Target sequence: MRVVPARAARWRGAADGGEELLLPAGVDPQRVLVRALRARALAWYRGRVEEYCHRLGVAVPPVSLSSAATRWGSCSTRSGIRLHWRLIHLEPALIDYVVAHEVAHLAEMNHSPRFWGVVERLYPDWRAARAALRCAAATLPVIATAASDRGRFAGED

Starting binder sequence: SEEELREVIDEFVEMMISLLRHLLRHMRDPRIRREVRRIYEAFERYRDMRSEEAYREKRRLIMKYLPRIASILGQLLREKGEVRIRFPRRRR

The two are predicted to dock like this:
Amino acid sequence: MRVVPARAARWRGAADGGEELLLPAGVDPQRVLVRALRARALAWYRGRVEEYCHRLGVAVPPVSLSSAATRWGSCSTRSGIRLHWRLIHLEPALIDYVVAHEVAHLAEMNHSPRFWGVVERLYPDWRAARAALRCAAATLPVIATAASDRGRFAGED
Amino acid sequence: SEEELREVIDEFVEMMISLLRHLLRHMRDPRIRREVRRIYEAFERYRDMRSEEAYREKRRLIMKYLPRIASILGQLLREKGEVRIRFPRRRR
Repeated sequence: MRVVPARAARWRGAADGGEELLLPAGVDPQRVLVRALRARALAWYRGRVEEYCHRLGVAVPPVSLSSAATRWGSCSTRSGIRLHWRLIHLEPALIDYVVAHEVAHLAEMNHSPRFWGVVERLYPDWRAARAALRCAAATLPVIATAASDRGRFAGED
Repeated sequence: SEEELREVIDEFVEMMISLLRHLLRHMRDPRIRREVRRIYEAFERYRDMRSEEAYREKRRLIMKYLPRIASILGQLLREKGEVRIRFPRRRR
């Protein structure tokens, strides 16, 4: 029995040093473009996580992206740190706050006074950043793929 | 590291511009061509700007127009069966 590969977009080098994108029939172009944006965002987020882990003195965990409708980030002992790919659209200071918040969970899992002490060491102006982030979350435009769509900014319902 | 973020944003802008040029060359419907040109000109306005305000606008344009650009590209893909798009080497 033969397994037939799924049709997929392909990236390849071009003769002049640029790149070429091949889109076969049936591919969703938005999904392809979003994937490219996500890859670049992930590389940058890893660098920020490494910086805050160094400041805290902890090992760098796995870092991955999230599309969760209600969270900018999360941290678990099993999966490491997850960051929303749309964070890249925020001002850098707010991105750094989210990263510092999740890195602090590597030391303190609960939102205890000890946790907030860690956050304050990593990011002293955290209260202002938290307030600004709440405002920014309310104003993010909806970017839908055909599949994901309805949960992200209907987080209240 | 702020400079690295700006490089990422500029790469996204260049990707959008390349897609829009491709659409201008291959879409035949005059109404769609006019829309694509309008979007292209919006990206071109900020393409070489490096102020903080310019990067806010670059981010906004990407978020605003990515779904529509993808939708028009999907129309072209359905018409042609497959699509091949060139992205030139990034400018220094």

The target is a YgjP-like metallopeptidase domain-containing protein from Thauera phenylacetica. Helices 1 and 3 of the 92-residue minibinder lie against the target's helices, while its strand pairs with target residues Glu19 to Leu23. All structures and outcomes here are computed, so experiments could disagree. Below, changed residues are always the binder's, and the residues they touch are the target's.

The first mutant has lysine in place of Val8, which grazes target Arg40, and tryptophan in place of Leu73, which touches Leu23 and Pro29. It ranks worse than the start. The tryptophan finds no new partners, and Lys8 rests against Arg40, possibly an unfavorable meeting of positive charges.

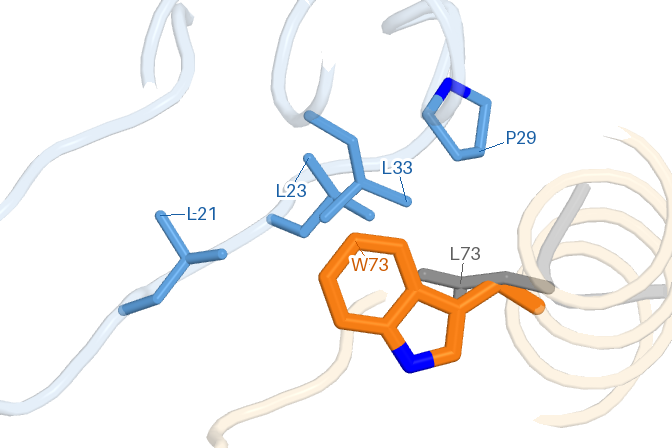
Tryptophan in place of Leu73 near target Leu23 and Pro29, with the old side chain gray, the new one orange and target residues blue. The close-ups each come from a single predicted structure, whose polar contacts are dashed; the discussion ignores those that don't recur across predictions.

Next come tyrosine in place of Ser1, aspartate in place of Glu4 and valine in place of Leu5. Ser1 hydrogen-bonds to target Trp44 through its backbone, Glu4 brushes Trp44, and Leu5 contacts Trp44, Ile88 and Pro92. Predicted affinity holds steady. Tyr1 reaches Arg48 and Asp96 and Asp4 meets Trp44, perhaps offsetting the shorter valine's loss of Ile88.

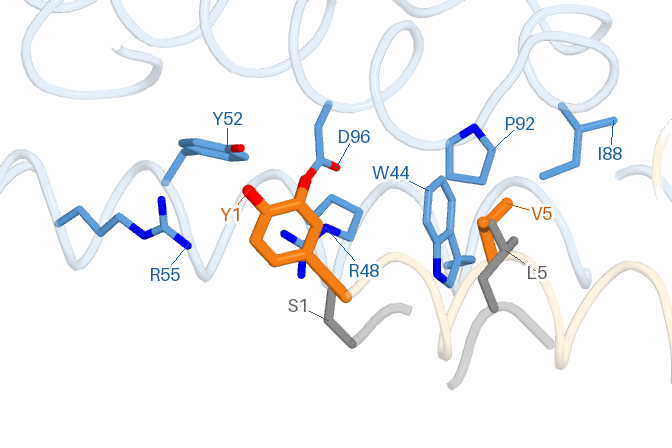
Tyrosine in place of Ser1 and valine in place of Leu5, near target Trp44, Arg48 and Pro92.

Proline in place of Val8, at the edge of target Arg40, is paired with valine in place of Leu77, which leans on Leu23. The pair is predicted to be tolerated. Pro8 meets Trp44, and Val77 keeps Leu23 while adding Ala25, so both still offer nonpolar contact.

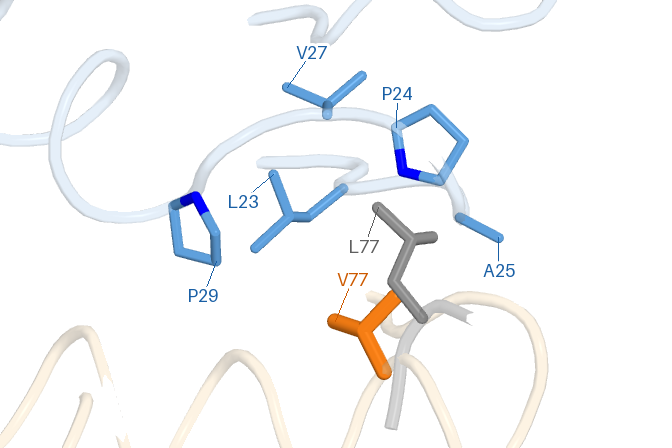
Valine in place of Leu77, beside target Leu23 and Ala25.

Another mutant puts glycine in place of that same Leu77, alanine in place of Pro88, which skims target Gly18, and glutamine in place of Arg90, which has no lasting partner. It comes out behind in the prediction. Positions 77 and 73 both lose Leu23, suggesting that this hydrophobic residue needs cover.

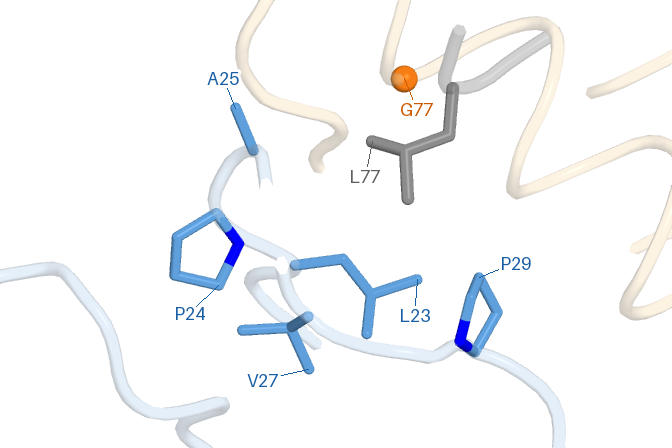
Glycine in place of Leu77, near target Leu23.

Still on the starting sequence, take phenylalanine in place of Leu5, which meets target Trp44, Ile88 and Pro92, and leucine in place of Val8, which just reaches Arg40. Predicted affinity rises, making this the working design. Phe5 adds Ile95, while Leu8 settles among Arg40, Ala41, Trp44 and Ile88. Together, the larger side chains probably fill this greasy patch better.

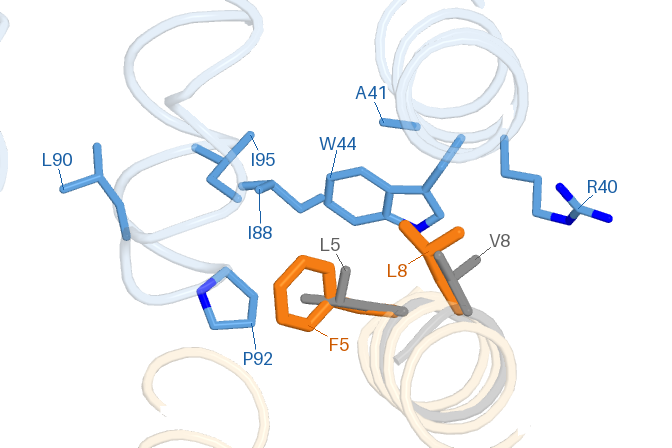
Phenylalanine in place of Leu5 and leucine in place of Val8, around target Trp44 and Ile88.

Now tyrosine goes in place of Phe12, which lies against target Leu37 and Arg40, and phenylalanine in place of Met63, which touches His89. The mutant is predicted to bind more tightly and becomes the working design. Tyr12 adds a hydrogen bond to the Leu37 backbone, and Phe63 extends to Trp85 and Ile88. Either polar anchoring or added nonpolar burial could be responsible.

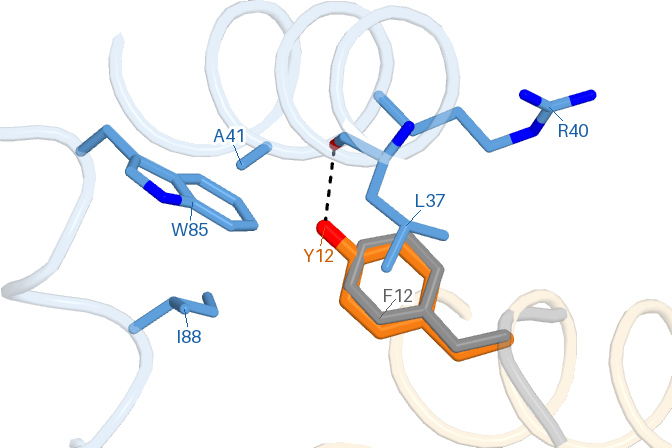
Tyrosine in place of Phe12, beside target Leu37 and Arg40.

The following mutant has tyrosine in place of Phe5, from the patch around target Trp44, alanine in place of Val13, which makes no regular contact, and leucine in place of Val83, whose backbone pairs with Leu23. It ranks about level and is not kept. Tyr5 loses Ile88 and Ile95 while Leu83 adds side-chain contact with Leu23, effects that may cancel.

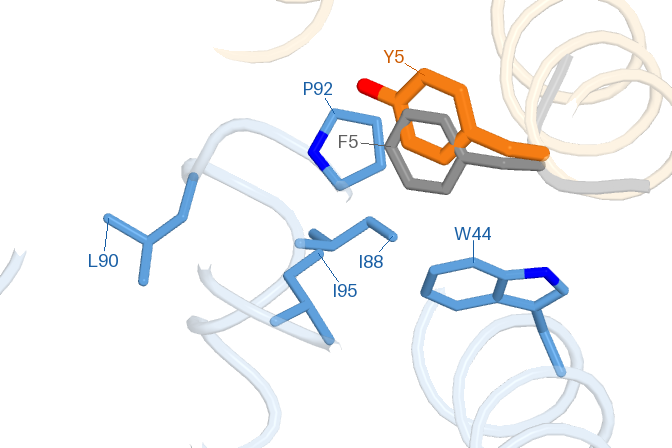
Tyrosine in place of Phe5, near target Trp44, Ile88 and Pro92.

Lysine in place of Phe63 alters the contact with target Trp85, Ile88 and His89, and proline in place of Arg84 alters the salt-bridge partner of Glu20. The combination is predicted to be damaging. Lys63 only grazes His89, and Pro84 touches Glu20 without a charge to offer. Proline also tends to suit strands poorly.

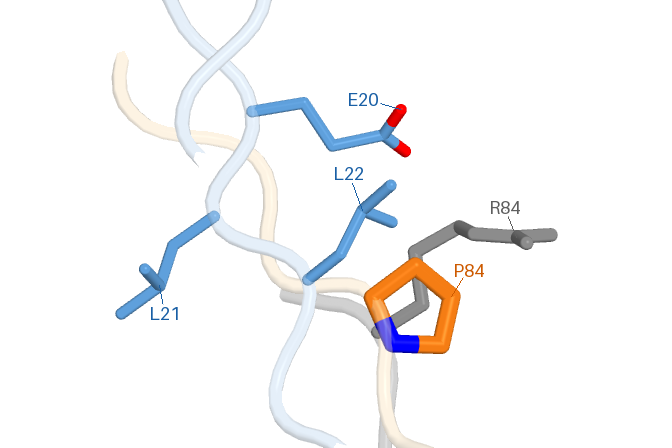
Proline in place of Arg84, facing target Glu20 and Leu22.

Then come asparagine in place of Arg56, which touches target Glu91, phenylalanine in place of Leu66, which touches Leu33, and methionine in place of Arg84, the partner of Glu20. Predicted affinity falls. Phe66 spreads over Gln30, Leu33, Val34 and Leu37, but Asn56 loses contact and Met84 forms no salt bridge. Removing the arginines near target glutamates may outweigh the extra packing.

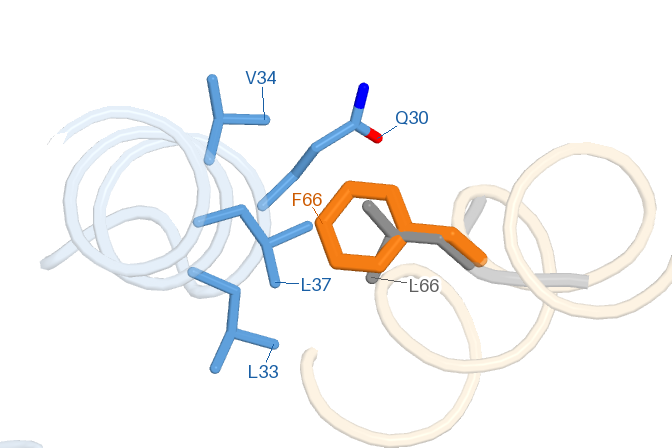
Phenylalanine in place of Leu66, among target Gln30, Leu33, Val34 and Leu37.

Phenylalanine in place of Tyr12, which hydrogen-bonds to target Leu37, comes with isoleucine in place of Arg59, which bonds to the Leu90 backbone and pairs with Glu91. The ranking hardly moves. Both new residues touch Ile88, and Ile59 also meets His89, so nonpolar contact may make up for the lost polar bonds.

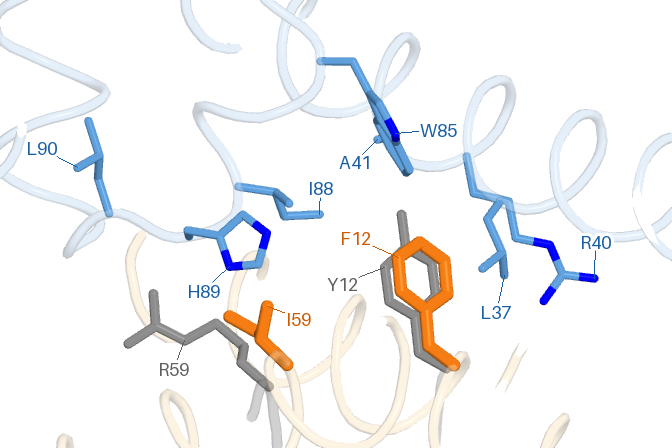
Phenylalanine in place of Tyr12 and isoleucine in place of Arg59, around target Leu37, Ile88 and His89.

The next mutant carries aspartate in place of Glu11, salt-bridged to target Arg40, valine in place of Ile62, which brushes Leu37, and leucine in place of Val83, backbone-paired with Leu23. It comes out ahead in the prediction and is the new working design. Leu83 adds side-chain contact with Leu23, although binder Leu73 loses it; Asp11 gives up the salt bridge, and Val62 stays peripheral. These contacts do not clearly explain the gain.

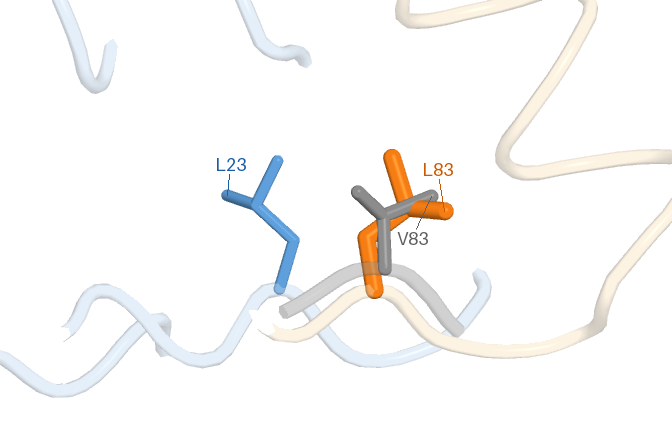
Leucine in place of Val83, beside target Leu23.

Consider glutamate in place of both Phe5, which contacts target Trp44, Ile88, Pro92 and Ile95, and Tyr12, which contacts Leu37 and Arg40. Predicted affinity falls sharply. Glu5 retains only Trp44, and Glu12 stays on Leu37 but moves its hydrogen bond to His89. Burying charges against largely nonpolar surface is probably costly.

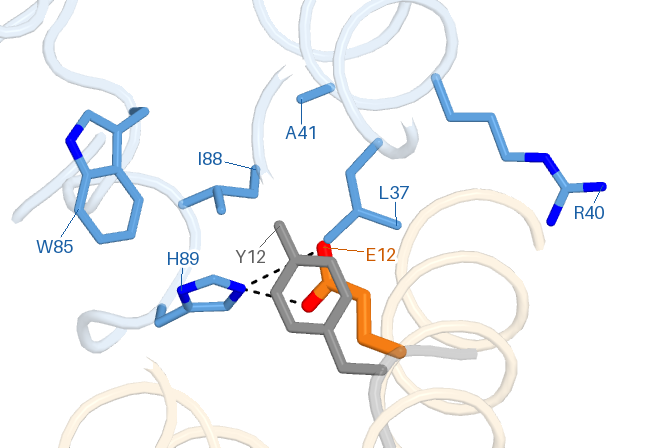
Glutamate in place of Tyr12, near target Leu37 and His89.

Glutamate in place of Tyr12, on target Leu37 and Arg40, appears again, now with histidine in place of Tyr65, which has no persistent partner. This ranks far worse. Glu12 touches just Leu37, and binder Phe63 loses Trp85 and Ile88. Since His65 also stays off the target, position 12 is the likelier cause.

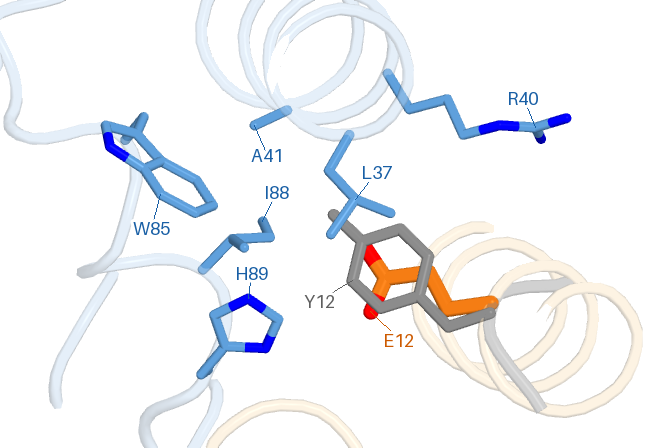
Glutamate in place of Tyr12, near target Leu37, Arg40 and Trp85.

Another mutant combines glutamate in place of Phe5, from the target's Trp44 patch, arginine in place of Phe63, which contacts Leu37, Trp85, Ile88 and His89, and valine in place of Arg86, which touches Glu20. It is predicted to bind much more weakly. Glu5 loses Ile88 and Ile95, Arg63 keeps only His89, and Val86 makes little contact. Trading aromatic rings for charges likely undermines the hydrophobic center of the interface.

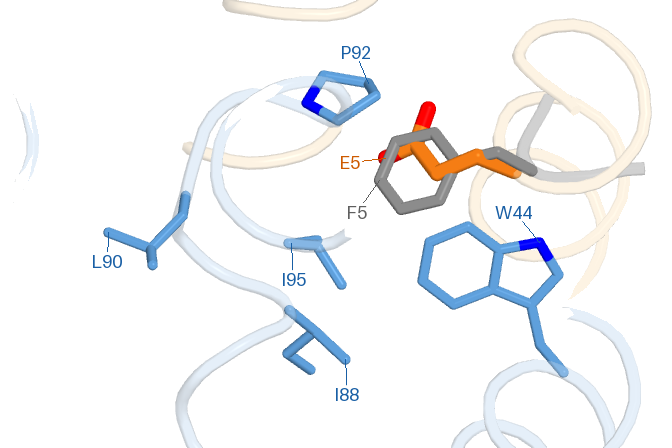
Glutamate in place of Phe5, near target Trp44 and Pro92.

Serine goes in place of Glu4, which skims target Trp44, tryptophan in place of Arg56, which pairs with Glu91, and tyrosine in place of Leu83, which lies on Leu23. The set is predicted to be tolerated but is not kept. Ser4 hydrogen-bonds to Trp44, Trp56 still touches Glu91, and Tyr83 keeps the backbone pairing while binder Leu73 resumes covering Leu23. Gains and losses seem to balance.

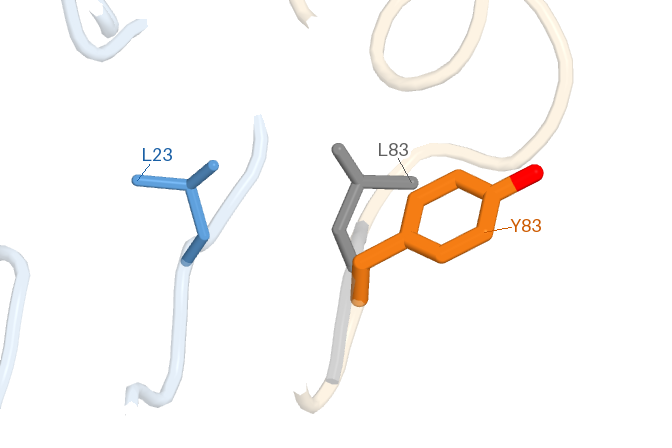
Tyrosine in place of Leu83, beside target Leu23.

With tryptophan in place of Tyr12, on target Leu37 and Arg40, and lysine in place of Arg89, on Gly17, predicted affinity is essentially unchanged. Lys89 still meets Gly17. Trp12 preserves the hydrogen bond to Leu37 and adds Trp85 and Ile88, suggesting room for a larger ring without clear benefit.

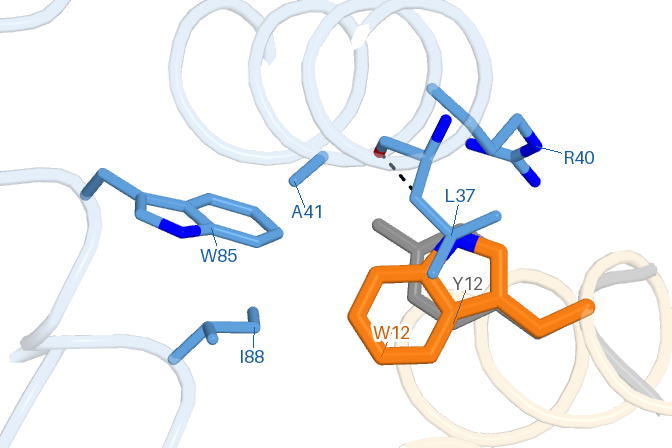
Tryptophan in place of Tyr12, among target Leu37, Arg40, Trp85 and Ile88.

Now take isoleucine in place of Glu4, at the edge of target Trp44, alanine in place of Met15, which touches Leu37, and leucine in place of Phe87, which contacts Trp11, Glu19 and Leu21. The mutant comes out far behind in the prediction. Ile4 rests on Trp44, but Ala15 trades Leu37 for Trp11, and Leu87 loses Leu21 despite keeping its backbone pairing. The smaller side chains may leave gaps where the binder's helix and strand meet the target.

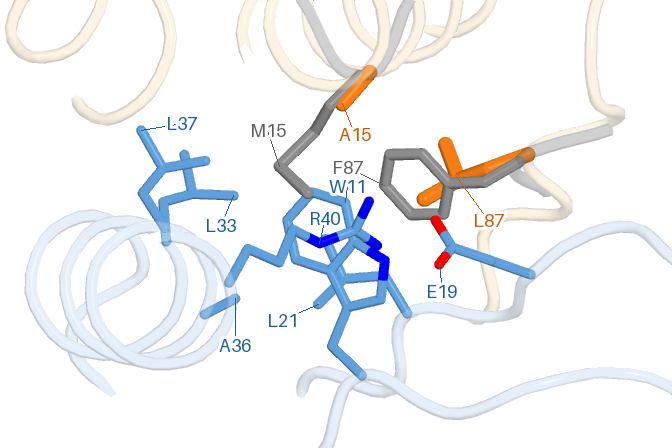
Leucine in place of Phe87 and alanine in place of Met15, near target Trp11, Leu21 and Leu37.

The best design overall carries Phe5, Leu8, Asp11, Tyr12, Val62, Phe63 and Leu83. It ranks far better than the start, and its interface is predicted with confidence.

Final binder sequence: SEEEFRELIDDYVEMMISLLRHLLRHMRDPRIRREVRRIYEAFERYRDMRSEEAYREKRRLVFKYLPRIASILGQLLREKGELRIRFPRRRR

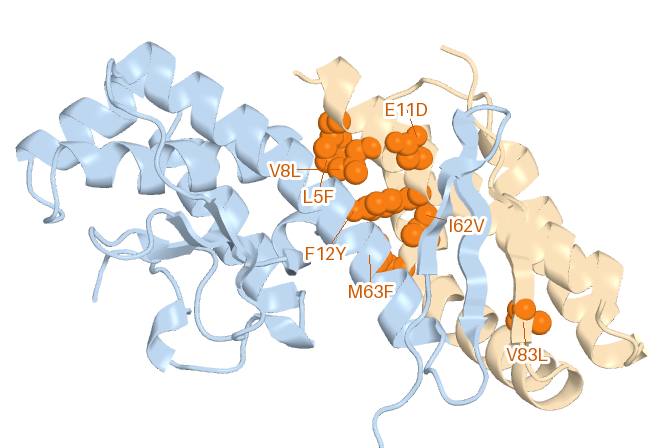
The final complex, with the target pale blue, the binder pale orange and side chains that differ from the start as orange spheres.

For this target, the predictions favor large hydrophobic side chains at binder positions 5 and 8, against target Trp44 and its neighbors, and aromatic rings at 12 and 63, around target Leu37, Trp85 and His89. They also favor a strand paired with target Glu19 to Leu23, nonpolar cover for Leu23 from binder positions such as 77 and 83, and keeping binder Met15 and Phe87. Binder Arg84, facing target Glu20, looks worth retaining, whereas Arg56 and Arg59 can each give way to a suitable hydrophobic residue. Although no change was tested alone, the patterns to avoid are charges at binder positions 5, 12 or 63, glycine at 77, and shrinking 15 and 87 together.